Nanobody variants against an EthD domain-containing protein

The target is an EthD domain-containing protein from an Acidobacteriota bacterium, and the sequence used may represent only one of its domains. The binding site combines two loops with part of a helix and a strand. All structures and binding effects described here come from computation rather than measurement.

Target sequence: MCYNHEKNNGGNIMYVIRNVFKCKPGKAKAAIDKFKAAHALMSDMNLGERILVDEVASFWTVVVEVTVDDLAAFGQAMQDRGSREDVQSAMSGYMDLVDSGYREVFRVA

Starting nanobody sequence: QVQLQESGGGLVQPGGSLRLSCAASGSISSRYRIGWYRQPPGKQREWVATIGAGGPTKYADSVKGRFAISRDNAKNTVYLQMNDLKPEDTAVYYCNAERSVDDSWGQGTQVTVSS

Structure prediction before any mutation:
């Protein structure tokens, strides 16, 4: 019988975090520009960030997607990121571009 | 990249109709979301209607039921049929082609609805 040592098994569990932004009509590009600018300031975090836009989905949907192996460490890093003045400046005004949003986290199977 | 040219604007009486055309210099058929925006006198540009790459359409509440967006892939052209026009529809109408992070705008065509 194999006991699952998930707590003790380092390194192979991956999570995909999807931040979904429902942008106002025609504002997806402006939102993407802000997300890219903020991402460029975070190069020291070595994020595997992808930015997705709707192809066949609700119009003006932008998804900022990252894959991480440690949700708690990522959460702390993003909180620290949010306190940086340069990041706050790059993200300034993005809420005027977005109607709504939500966050999803998936474990890679 | 994509160059856009609007046409079909003009002066029309309230209740009348116009059809705007947006002709593109490059292929827009399968990958571009095409939209119409308008700028009323003294106001900021506002969204009117959009047709997606796959064909679905979306309209601003102020024009639903009166305006219809369509495309003709053979002519690389998108149309805005405007019916039951009202004075508040007076604006410069702009065509926009959007793909991913790129967008292109036409120079605009004037629509004036006046008695």
């Amino acid at each position: 019988m194999c006991y699952n040592h998930e707590k003790n098994n380092g390194g192979n569990i991956m999570y995909v975090i999807r931040n979904v932004f429902k942008c106002k009509p025609g504002k997806a590009k402006a939102a993407i520009d802000k997300f890219k600018a903020a991402h460029a300031l975070m190069s020291d975090m070595n994020l595997g960030e992808r930015i997705l836009v709707d192809e066949v989905a609700s119009f003006w949907t932008v998804v900022v997607e990252v894959t991480v192996d440690d949700l708690a460490a990522f959460g702390q890093a993003m909180q620290d990121r949010g306190s940086r003045e340069d990041v706050q400046s790059a993200m300034s005004g993005y809420m005027d571009l977005v109607d709504s949003g939500y966050r999803e986290v998936f474990r890679v199977a | 990249q994509v160059q856009l040219q609007e046409s079909g604007g003009g002066l029309v009486q309230p209740g009348g109709s116009l059809r705007l055309s947006c002709a593109a210099s490059g292929s827009i058929s399968s990958r571009y979301r095409i939209g119409w925006y308008r700028q009323p006198p003294g106001k900021q540009r506002e969204w009117v209607a959009t047709i997606g790459a796959g064909g679905p359409t979306k309209y601003a509440d102020s024009v639903k039921g009166r305006f219809a967006i369509s495309r003709d892939n053979a002519k690389n052209t998108v149309y805005l049929q405007m019916n039951d026009l009202k004075p508040e529809d007076t604006a410069v109408y702009y065509c926009n082609a959007e793909r991913s992070v790129d967008d292109s705008w036409g120079q605009g065509t004037q629509v004036t609805v006046s008695s």

Residues are numbered sequentially along each chain, without an antibody numbering scheme. In the starting model, binder Arg33 forms a salt bridge with target Asp54 and, like binder Thr50, lies against target Phe59 and Trp60. Binder Pro56 and Lys58 also meet Phe59, while framework Trp47 rests on target Pro25 and Trp60. In CDR3, Glu98 hydrogen-bonds to Trp60, and Val101 contacts the target helix at Ile32.

All mutations are in the binder. Each variant is compared with the parent sequence, the best design up to that point, and its mutations carry forward only if it becomes the new parent.

According to the prediction, the p.Lys58Phe and p.Val101Trp variant binds far worse than the parent sequence. The original residues, in CDR2 and CDR3, contact target Phe59 and Ile32 respectively, but the variant cannot be placed reliably. Two large rings may crowd the interface, although either could be responsible.

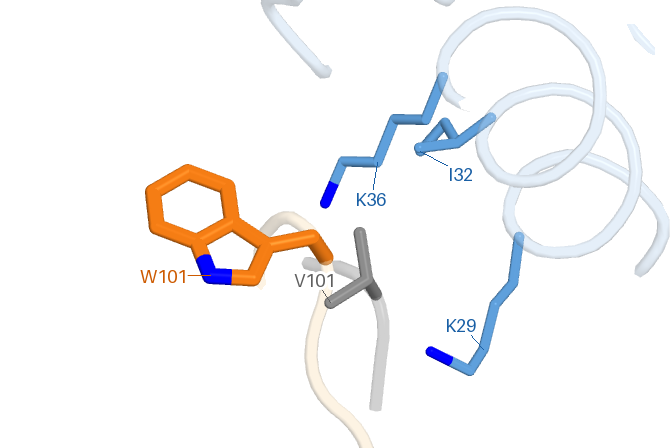
The p.Val101Trp mutation near target Lys29, Ile32 and Lys36, with the old side chain gray, the new one orange and target residues blue. These views use one predicted model apiece and draw its polar contacts as dashes; some don't hold up in repeat predictions, and the text doesn't count them.

Combining p.Lys58Leu and p.Asp103Glu leaves predicted binding essentially unchanged. Leucine rests on target Phe59 as lysine does, suggesting that this contact needs aliphatic carbons more than a charge. In CDR3, the longer acid at 103 still only grazes target Lys29.

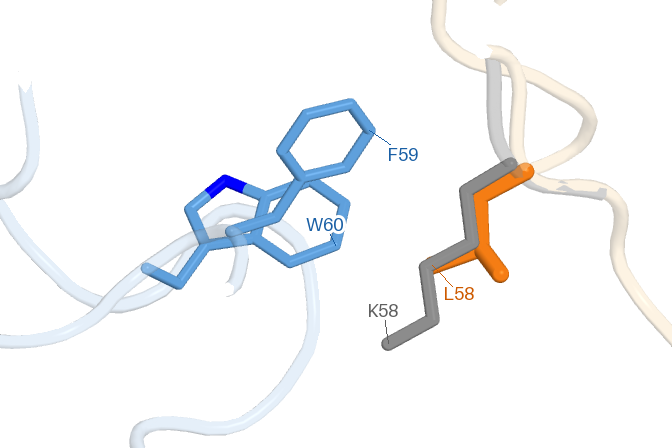
The p.Lys58Leu mutation beside target Phe59 and Trp60.

The modelled interaction of the p.Ser30Arg and p.Thr50Gly variant loses strength against the parent sequence. Ser30 in CDR1 has no consistent target contact, whereas Thr50 in CDR2 supports target Phe59 and Trp60. Glycine may leave a gap beside these rings, but the variant's binding geometry is too uncertain to show this.

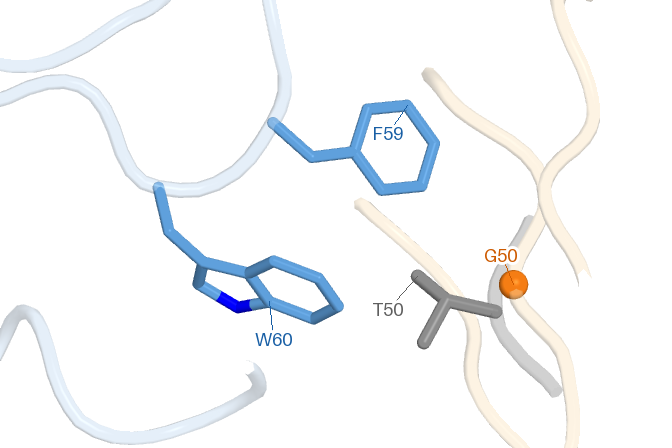
The p.Thr50Gly mutation beside target Phe59 and Trp60.

With p.Arg33Asn and p.Thr57Tyr, computed binding deteriorates. The short, neutral asparagine in CDR1 cannot reproduce arginine's salt bridge to target Asp54, a plausible cause. Thr57 in CDR2 only brushes target Phe59, and without a dependable model the tyrosine's effect is unknown.

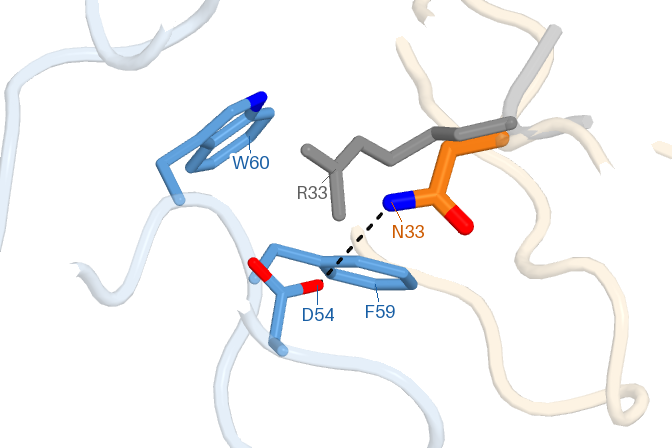
The p.Arg33Asn mutation near target Asp54, Phe59 and Trp60.

The p.Gly54Asp and p.Pro56Arg variant is predicted to bind better than the parent sequence. Arg56 keeps proline's contact with target Phe59 and adds a hydrogen bond to the backbone of target Ala57, so its long stem and polar tip both find partners. Binder Asp54 lightly touches target Val56, where glycine has no lasting contact. The hydrogen bond is a likely contributor, and this pair of CDR2 mutations enters the parent sequence.

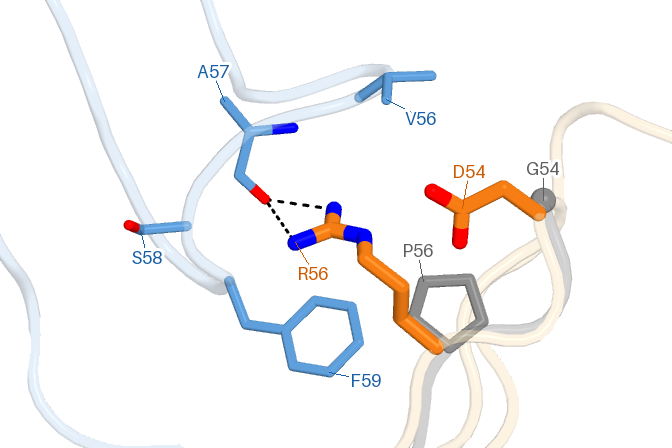
The p.Pro56Arg and p.Gly54Asp mutations along target Val56, Ala57, Ser58 and Phe59.

Together, p.Arg33Gln and p.Arg56Glu greatly weaken predicted binding, and no trustworthy arrangement of the complex emerges. The mutations remove the arginines that bond to target Asp54 and the Ala57 backbone. Glutamate may also be repelled by this loop, which carries target Asp54 and Glu55.

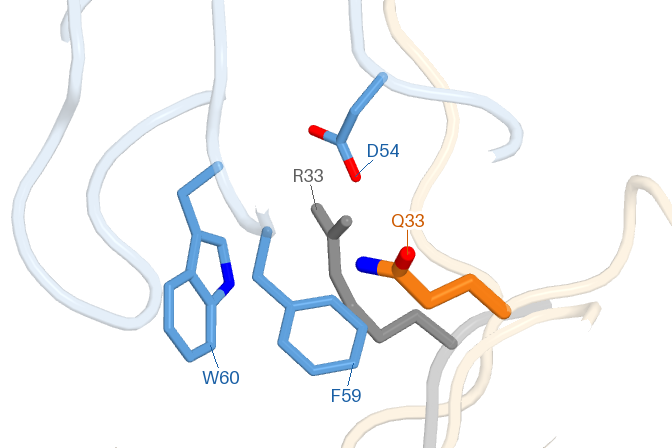
The p.Arg33Gln mutation near target Asp54, Phe59 and Trp60.

The computed interaction of the p.Asp54Tyr and p.Arg56Met variant is weaker than that of the parent sequence. Tyrosine sits more fully against target Val56 than aspartate does, and methionine spreads over target Val56, Ala57 and Phe59. The hydrogen bond to Ala57 is gone, however, and the added nonpolar contact apparently does not compensate.

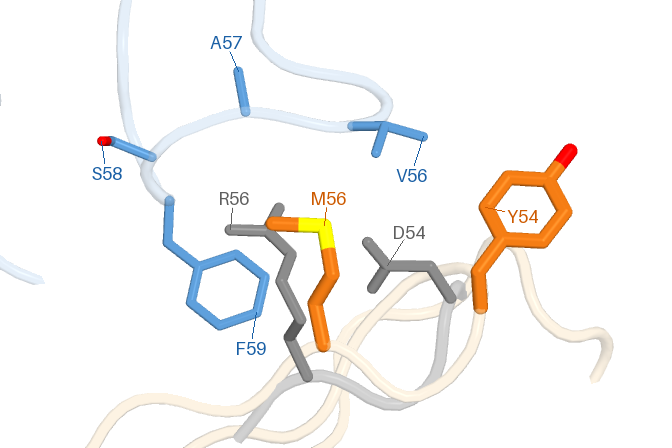
The p.Arg56Met and p.Asp54Tyr mutations along target Val56, Ala57, Ser58 and Phe59.

For p.Arg31Asn with p.Arg56Leu, predicted binding declines. Asn31 in CDR1 reaches target Glu55, whereas Arg31 has no regular partner. Leu56 retains the contact with target Phe59 but, like methionine, has no side-chain donor for the Ala57 backbone, which again suggests that this bond matters.

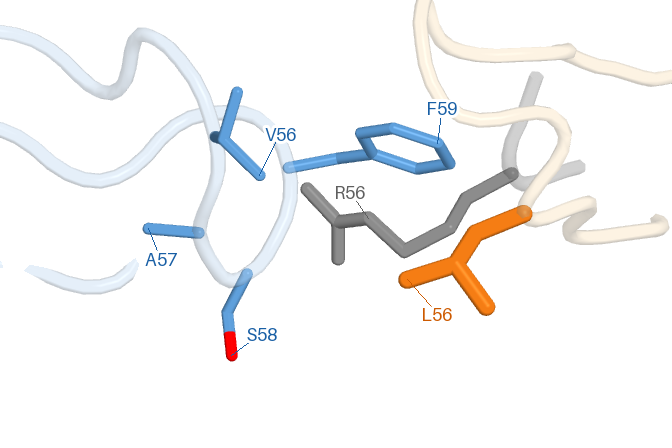
The p.Arg56Leu mutation along target Val56, Ala57, Ser58 and Phe59.

According to the prediction, the p.Lys58Tyr and p.Val101Glu variant binds worse than the parent sequence. Tyrosine extends the contact at 58 from target Phe59 to Trp60. Val101, which in this parent skims target Lys29, Ile32 and Lys36, gives way to a glutamate that only brushes Lys29. The ring may fit poorly, or the acid may be unsuited to the nonpolar Ile32.

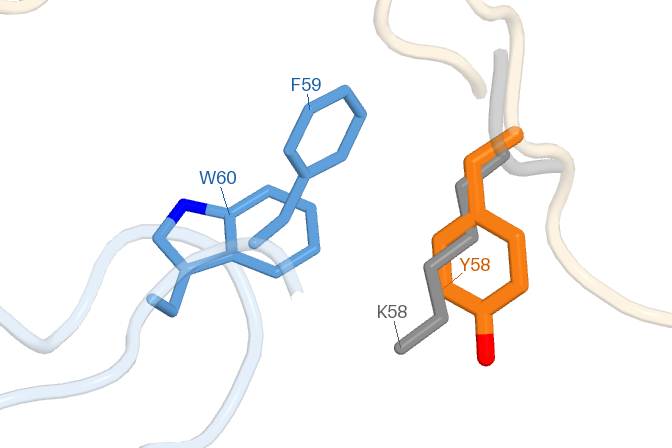
The p.Lys58Tyr mutation beside target Phe59 and Trp60.

The mutations p.Lys58Met and p.Glu98Trp leave modelled binding about the same. Methionine preserves the contact with target Phe59. Trp98 gives up glutamate's hydrogen bond to target Trp60 and lies against target Ala28, Lys29, Ile32 and Val53. Binder Arg33 leaves Phe59 but bonds to the target Asp54 backbone, and binder Asp54 settles against target Val56. These gains and losses appear to cancel.

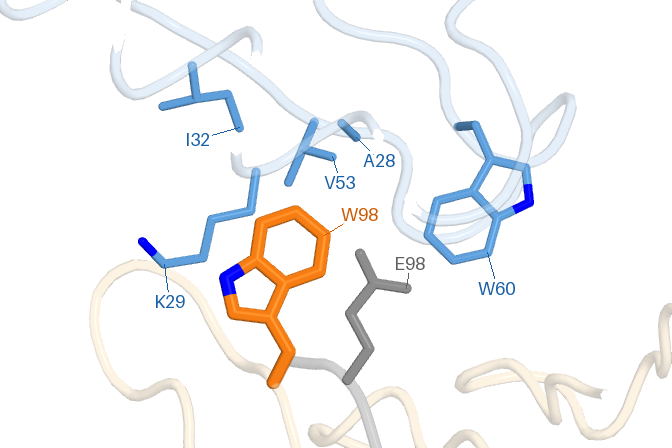
The p.Glu98Trp mutation among target Ala28, Lys29, Ile32, Val53 and Trp60.

The predicted interaction of the p.Val101Leu and p.Asp103Leu variant keeps roughly the strength of the parent sequence. Leu101 makes firmer contact with target Ile32 than valine, while Leu103 stays at the fringe of target Lys29, suggesting that its charge matters little. Framework Tyr37 gains a hydrogen bond to the target Gly26 backbone. The contacts do not explain why these additions bring no benefit.

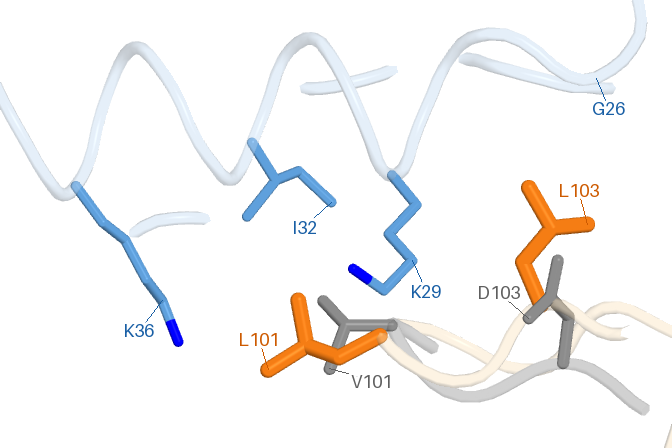
The p.Val101Leu and p.Asp103Leu mutations near target Gly26, Lys29, Ile32 and Lys36.

With p.Gly52Val and p.Thr57Phe in CDR2, computed binding holds steady. Valine turns glycine's marginal contact with target Phe59 into a fuller one, while Phe57 remains as peripheral as threonine. Binder Arg56 gains a hydrogen bond to the target Glu55 backbone and a contact with target Val56, but binder Arg33 loses Phe59. Contact around the ring seems to be redistributed rather than improved.

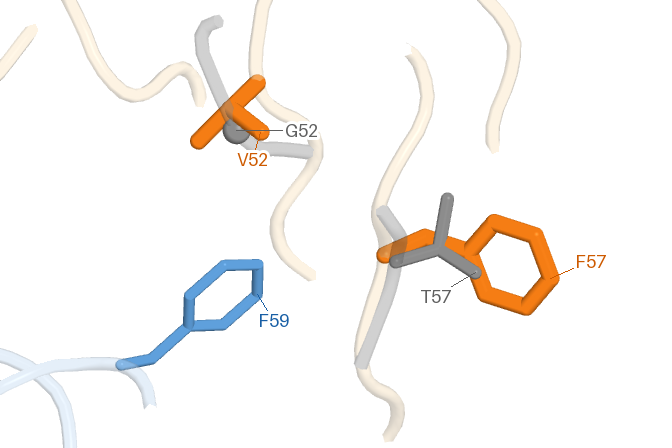
The p.Gly52Val and p.Thr57Phe mutations beside target Phe59.

The p.Ser100Gly and p.Val101Thr variant is predicted to bind better than the parent sequence. Gly100, like serine, only grazes target Val53, while Thr101 replaces valine's glancing contacts with closer packing on target Ile32. Neighboring binder Arg99 forms a new salt bridge with target Glu55. Glycine's flexibility may let CDR3 adopt this arrangement, although neither mutation is tested alone. Both join the parent sequence.

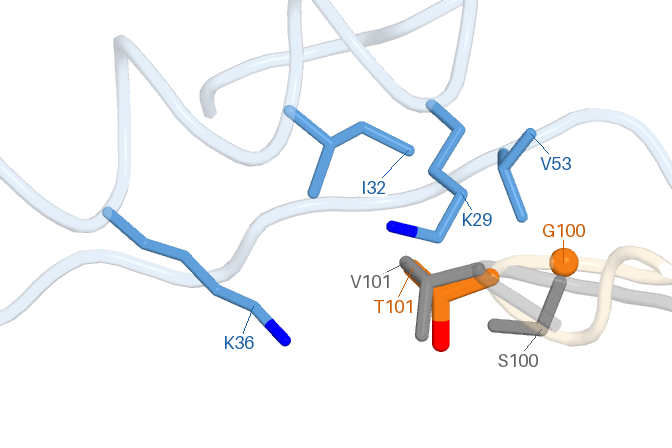
The p.Val101Thr and p.Ser100Gly mutations near target Lys29, Ile32, Lys36 and Val53.

Adding p.Ala53Ile and p.Asp103Glu strengthens predicted binding. Ala53 in CDR2 has no stable contact, whereas the larger isoleucine reaches target Glu55 and Val56, and binder Asp54 also closes on Val56. Glu103 rests against target Lys29, as aspartate does in this parent. The new contacts suggest that the gain lies in CDR2, and both mutations are carried forward.

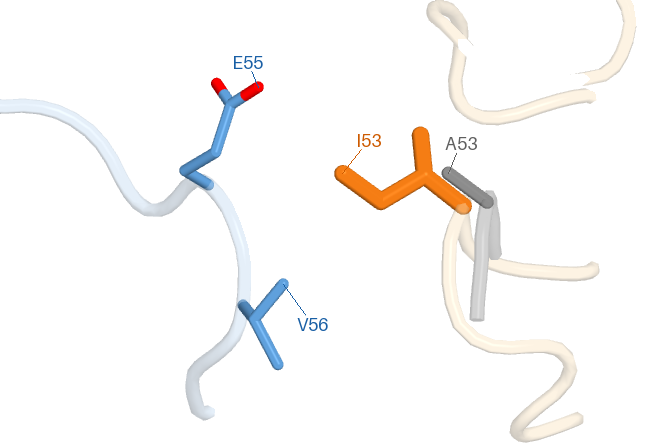
The p.Ala53Ile mutation beside target Glu55 and Val56.

The modelled interaction of the p.Ile34Val and p.Glu98Tyr variant is about as strong as that of the parent sequence. Position 34 in CDR1 has no persistent target contact with either residue. Tyr98 trades the hydrogen bond to target Trp60 for contact with target Ala28 and Lys29. Binder Arg33 and Tyr37 gain backbone hydrogen bonds to target Asp54 and Gly26 respectively, but Arg33 leaves Trp60 and binder Thr101 leaves Lys29. As with tryptophan at 98, the exchange appears even.

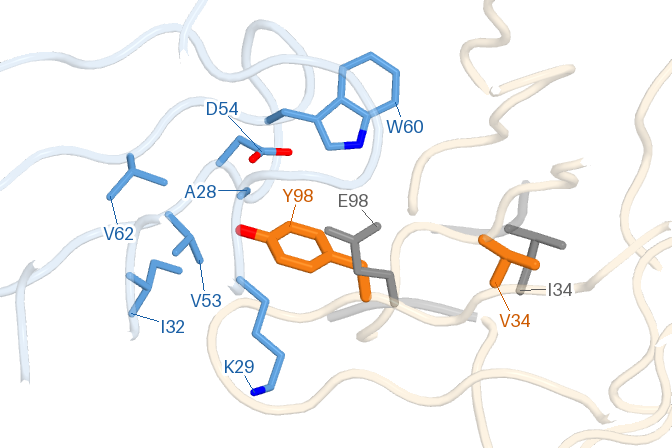
The p.Glu98Tyr and p.Ile34Val mutations, shown with target residues including Ala28, Lys29, Asp54 and Trp60.

For p.Arg33Tyr with p.Thr50Val, predicted binding deteriorates. Valine keeps threonine's contacts with target Phe59 and Trp60. Tyr33 hydrogen-bonds to the side chain and backbone of target Asp54 and still meets Phe59, but lacks arginine's salt bridge and Trp60 contact. Binder Arg99 also loses its salt bridge to target Glu55, and binder Arg56 leaves Phe59. Neutral hydrogen bonds seem an inadequate replacement for charge pairing here.

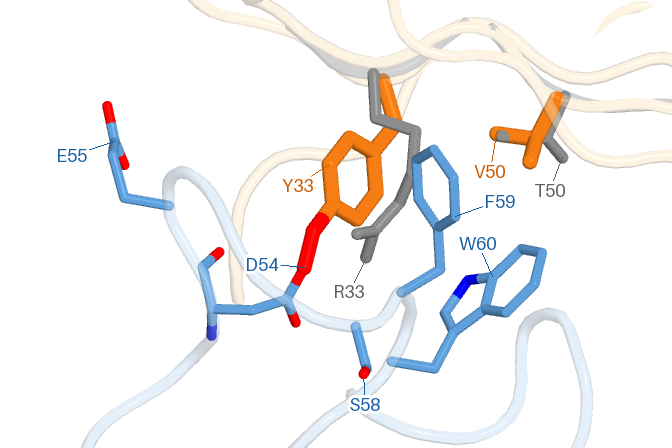
The p.Arg33Tyr and p.Thr50Val mutations near target Asp54, Glu55, Ser58, Phe59 and Trp60.

According to the prediction, the p.Gly52Pro and p.Arg56Tyr variant binds far worse than the parent sequence. Its position on the target is unresolved. Proline may distort CDR2 where glycine skirts target Phe59, and the rigid tyrosine may be unable to reproduce arginine's bond to the target Ala57 backbone.

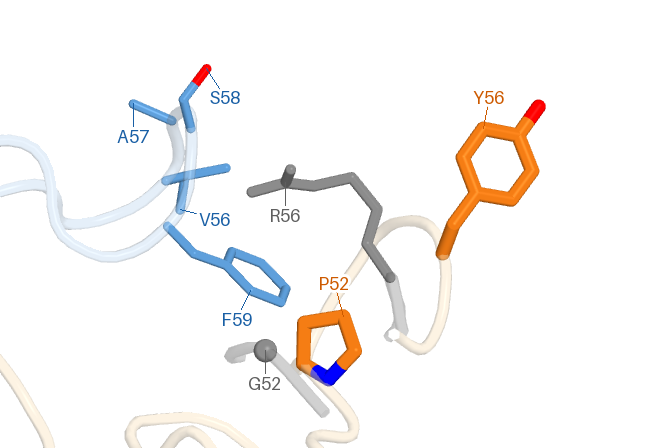
The p.Arg56Tyr and p.Gly52Pro mutations along target Val56, Ala57, Ser58 and Phe59.

The mutations p.Ile53Leu and p.Lys58Tyr sharply weaken computed binding. Leucine retains the contact with target Glu55 but loses target Val56, suggesting that isoleucine's branching fits better. Tyr58 again adds target Trp60 to the Phe59 contact. Either mutation may contribute, and the contacts alone do not account for so large a decline.

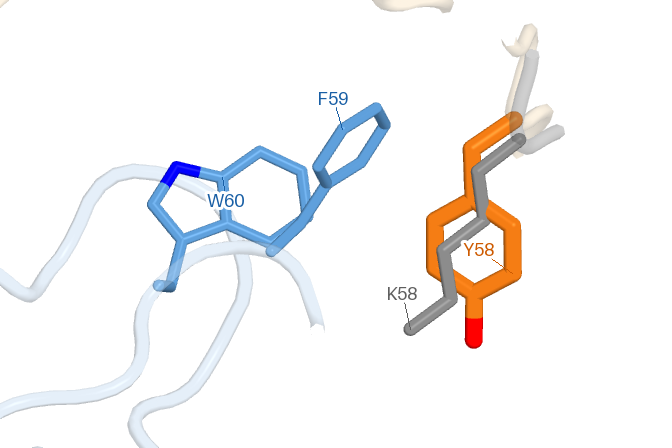
The p.Lys58Tyr mutation beside target Phe59 and Trp60.

The best design overall carries p.Ala53Ile, p.Gly54Asp, p.Pro56Arg, p.Ser100Gly, p.Val101Thr and p.Asp103Glu. It is predicted to bind far better than the starting nanobody, with moderate confidence in the modelled interface.

Final nanobody sequence: QVQLQESGGGLVQPGGSLRLSCAASGSISSRYRIGWYRQPPGKQREWVATIGIDGRTKYADSVKGRFAISRDNAKNTVYLQMNDLKPEDTAVYYCNAERGTDESWGQGTQVTVSS

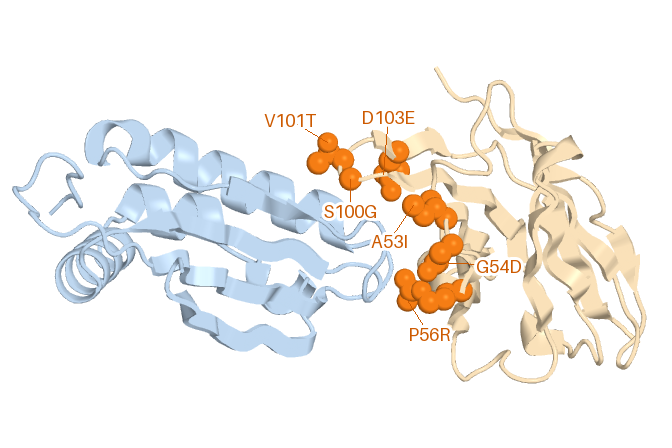
The final complex, with the target pale blue, the binder pale orange and side chains that differ from the start as orange spheres.

The predictions favor a binder that pairs with the target's acidic loop while covering its Phe59 and Trp60. Binder Arg33 and Arg99 supply positive charges for target Asp54 and Glu55, and Arg56 combines a hydrogen bond to the Ala57 backbone with packing on Phe59. Binder Trp47, the compact Thr50 and an aliphatic chain at 58 (lysine, leucine or methionine) complete the cover of the rings. Binder Ile53 and Asp54 meet target Val56, and the small Gly100–Thr101 pair suits the approach to target Lys29 and Ile32. Position 98 accepts glutamate or a large aromatic, and 103 appears tolerant.

The predictions disfavor replacing Arg33 or Arg56 and placing an aromatic ring at 58, since every such variant fares worse. Glycine at 50, proline at 52, leucine at 53 and tryptophan or glutamate at 101 also warrant caution, on thinner evidence. Because all mutations are tested in pairs, these single-position preferences remain inferences.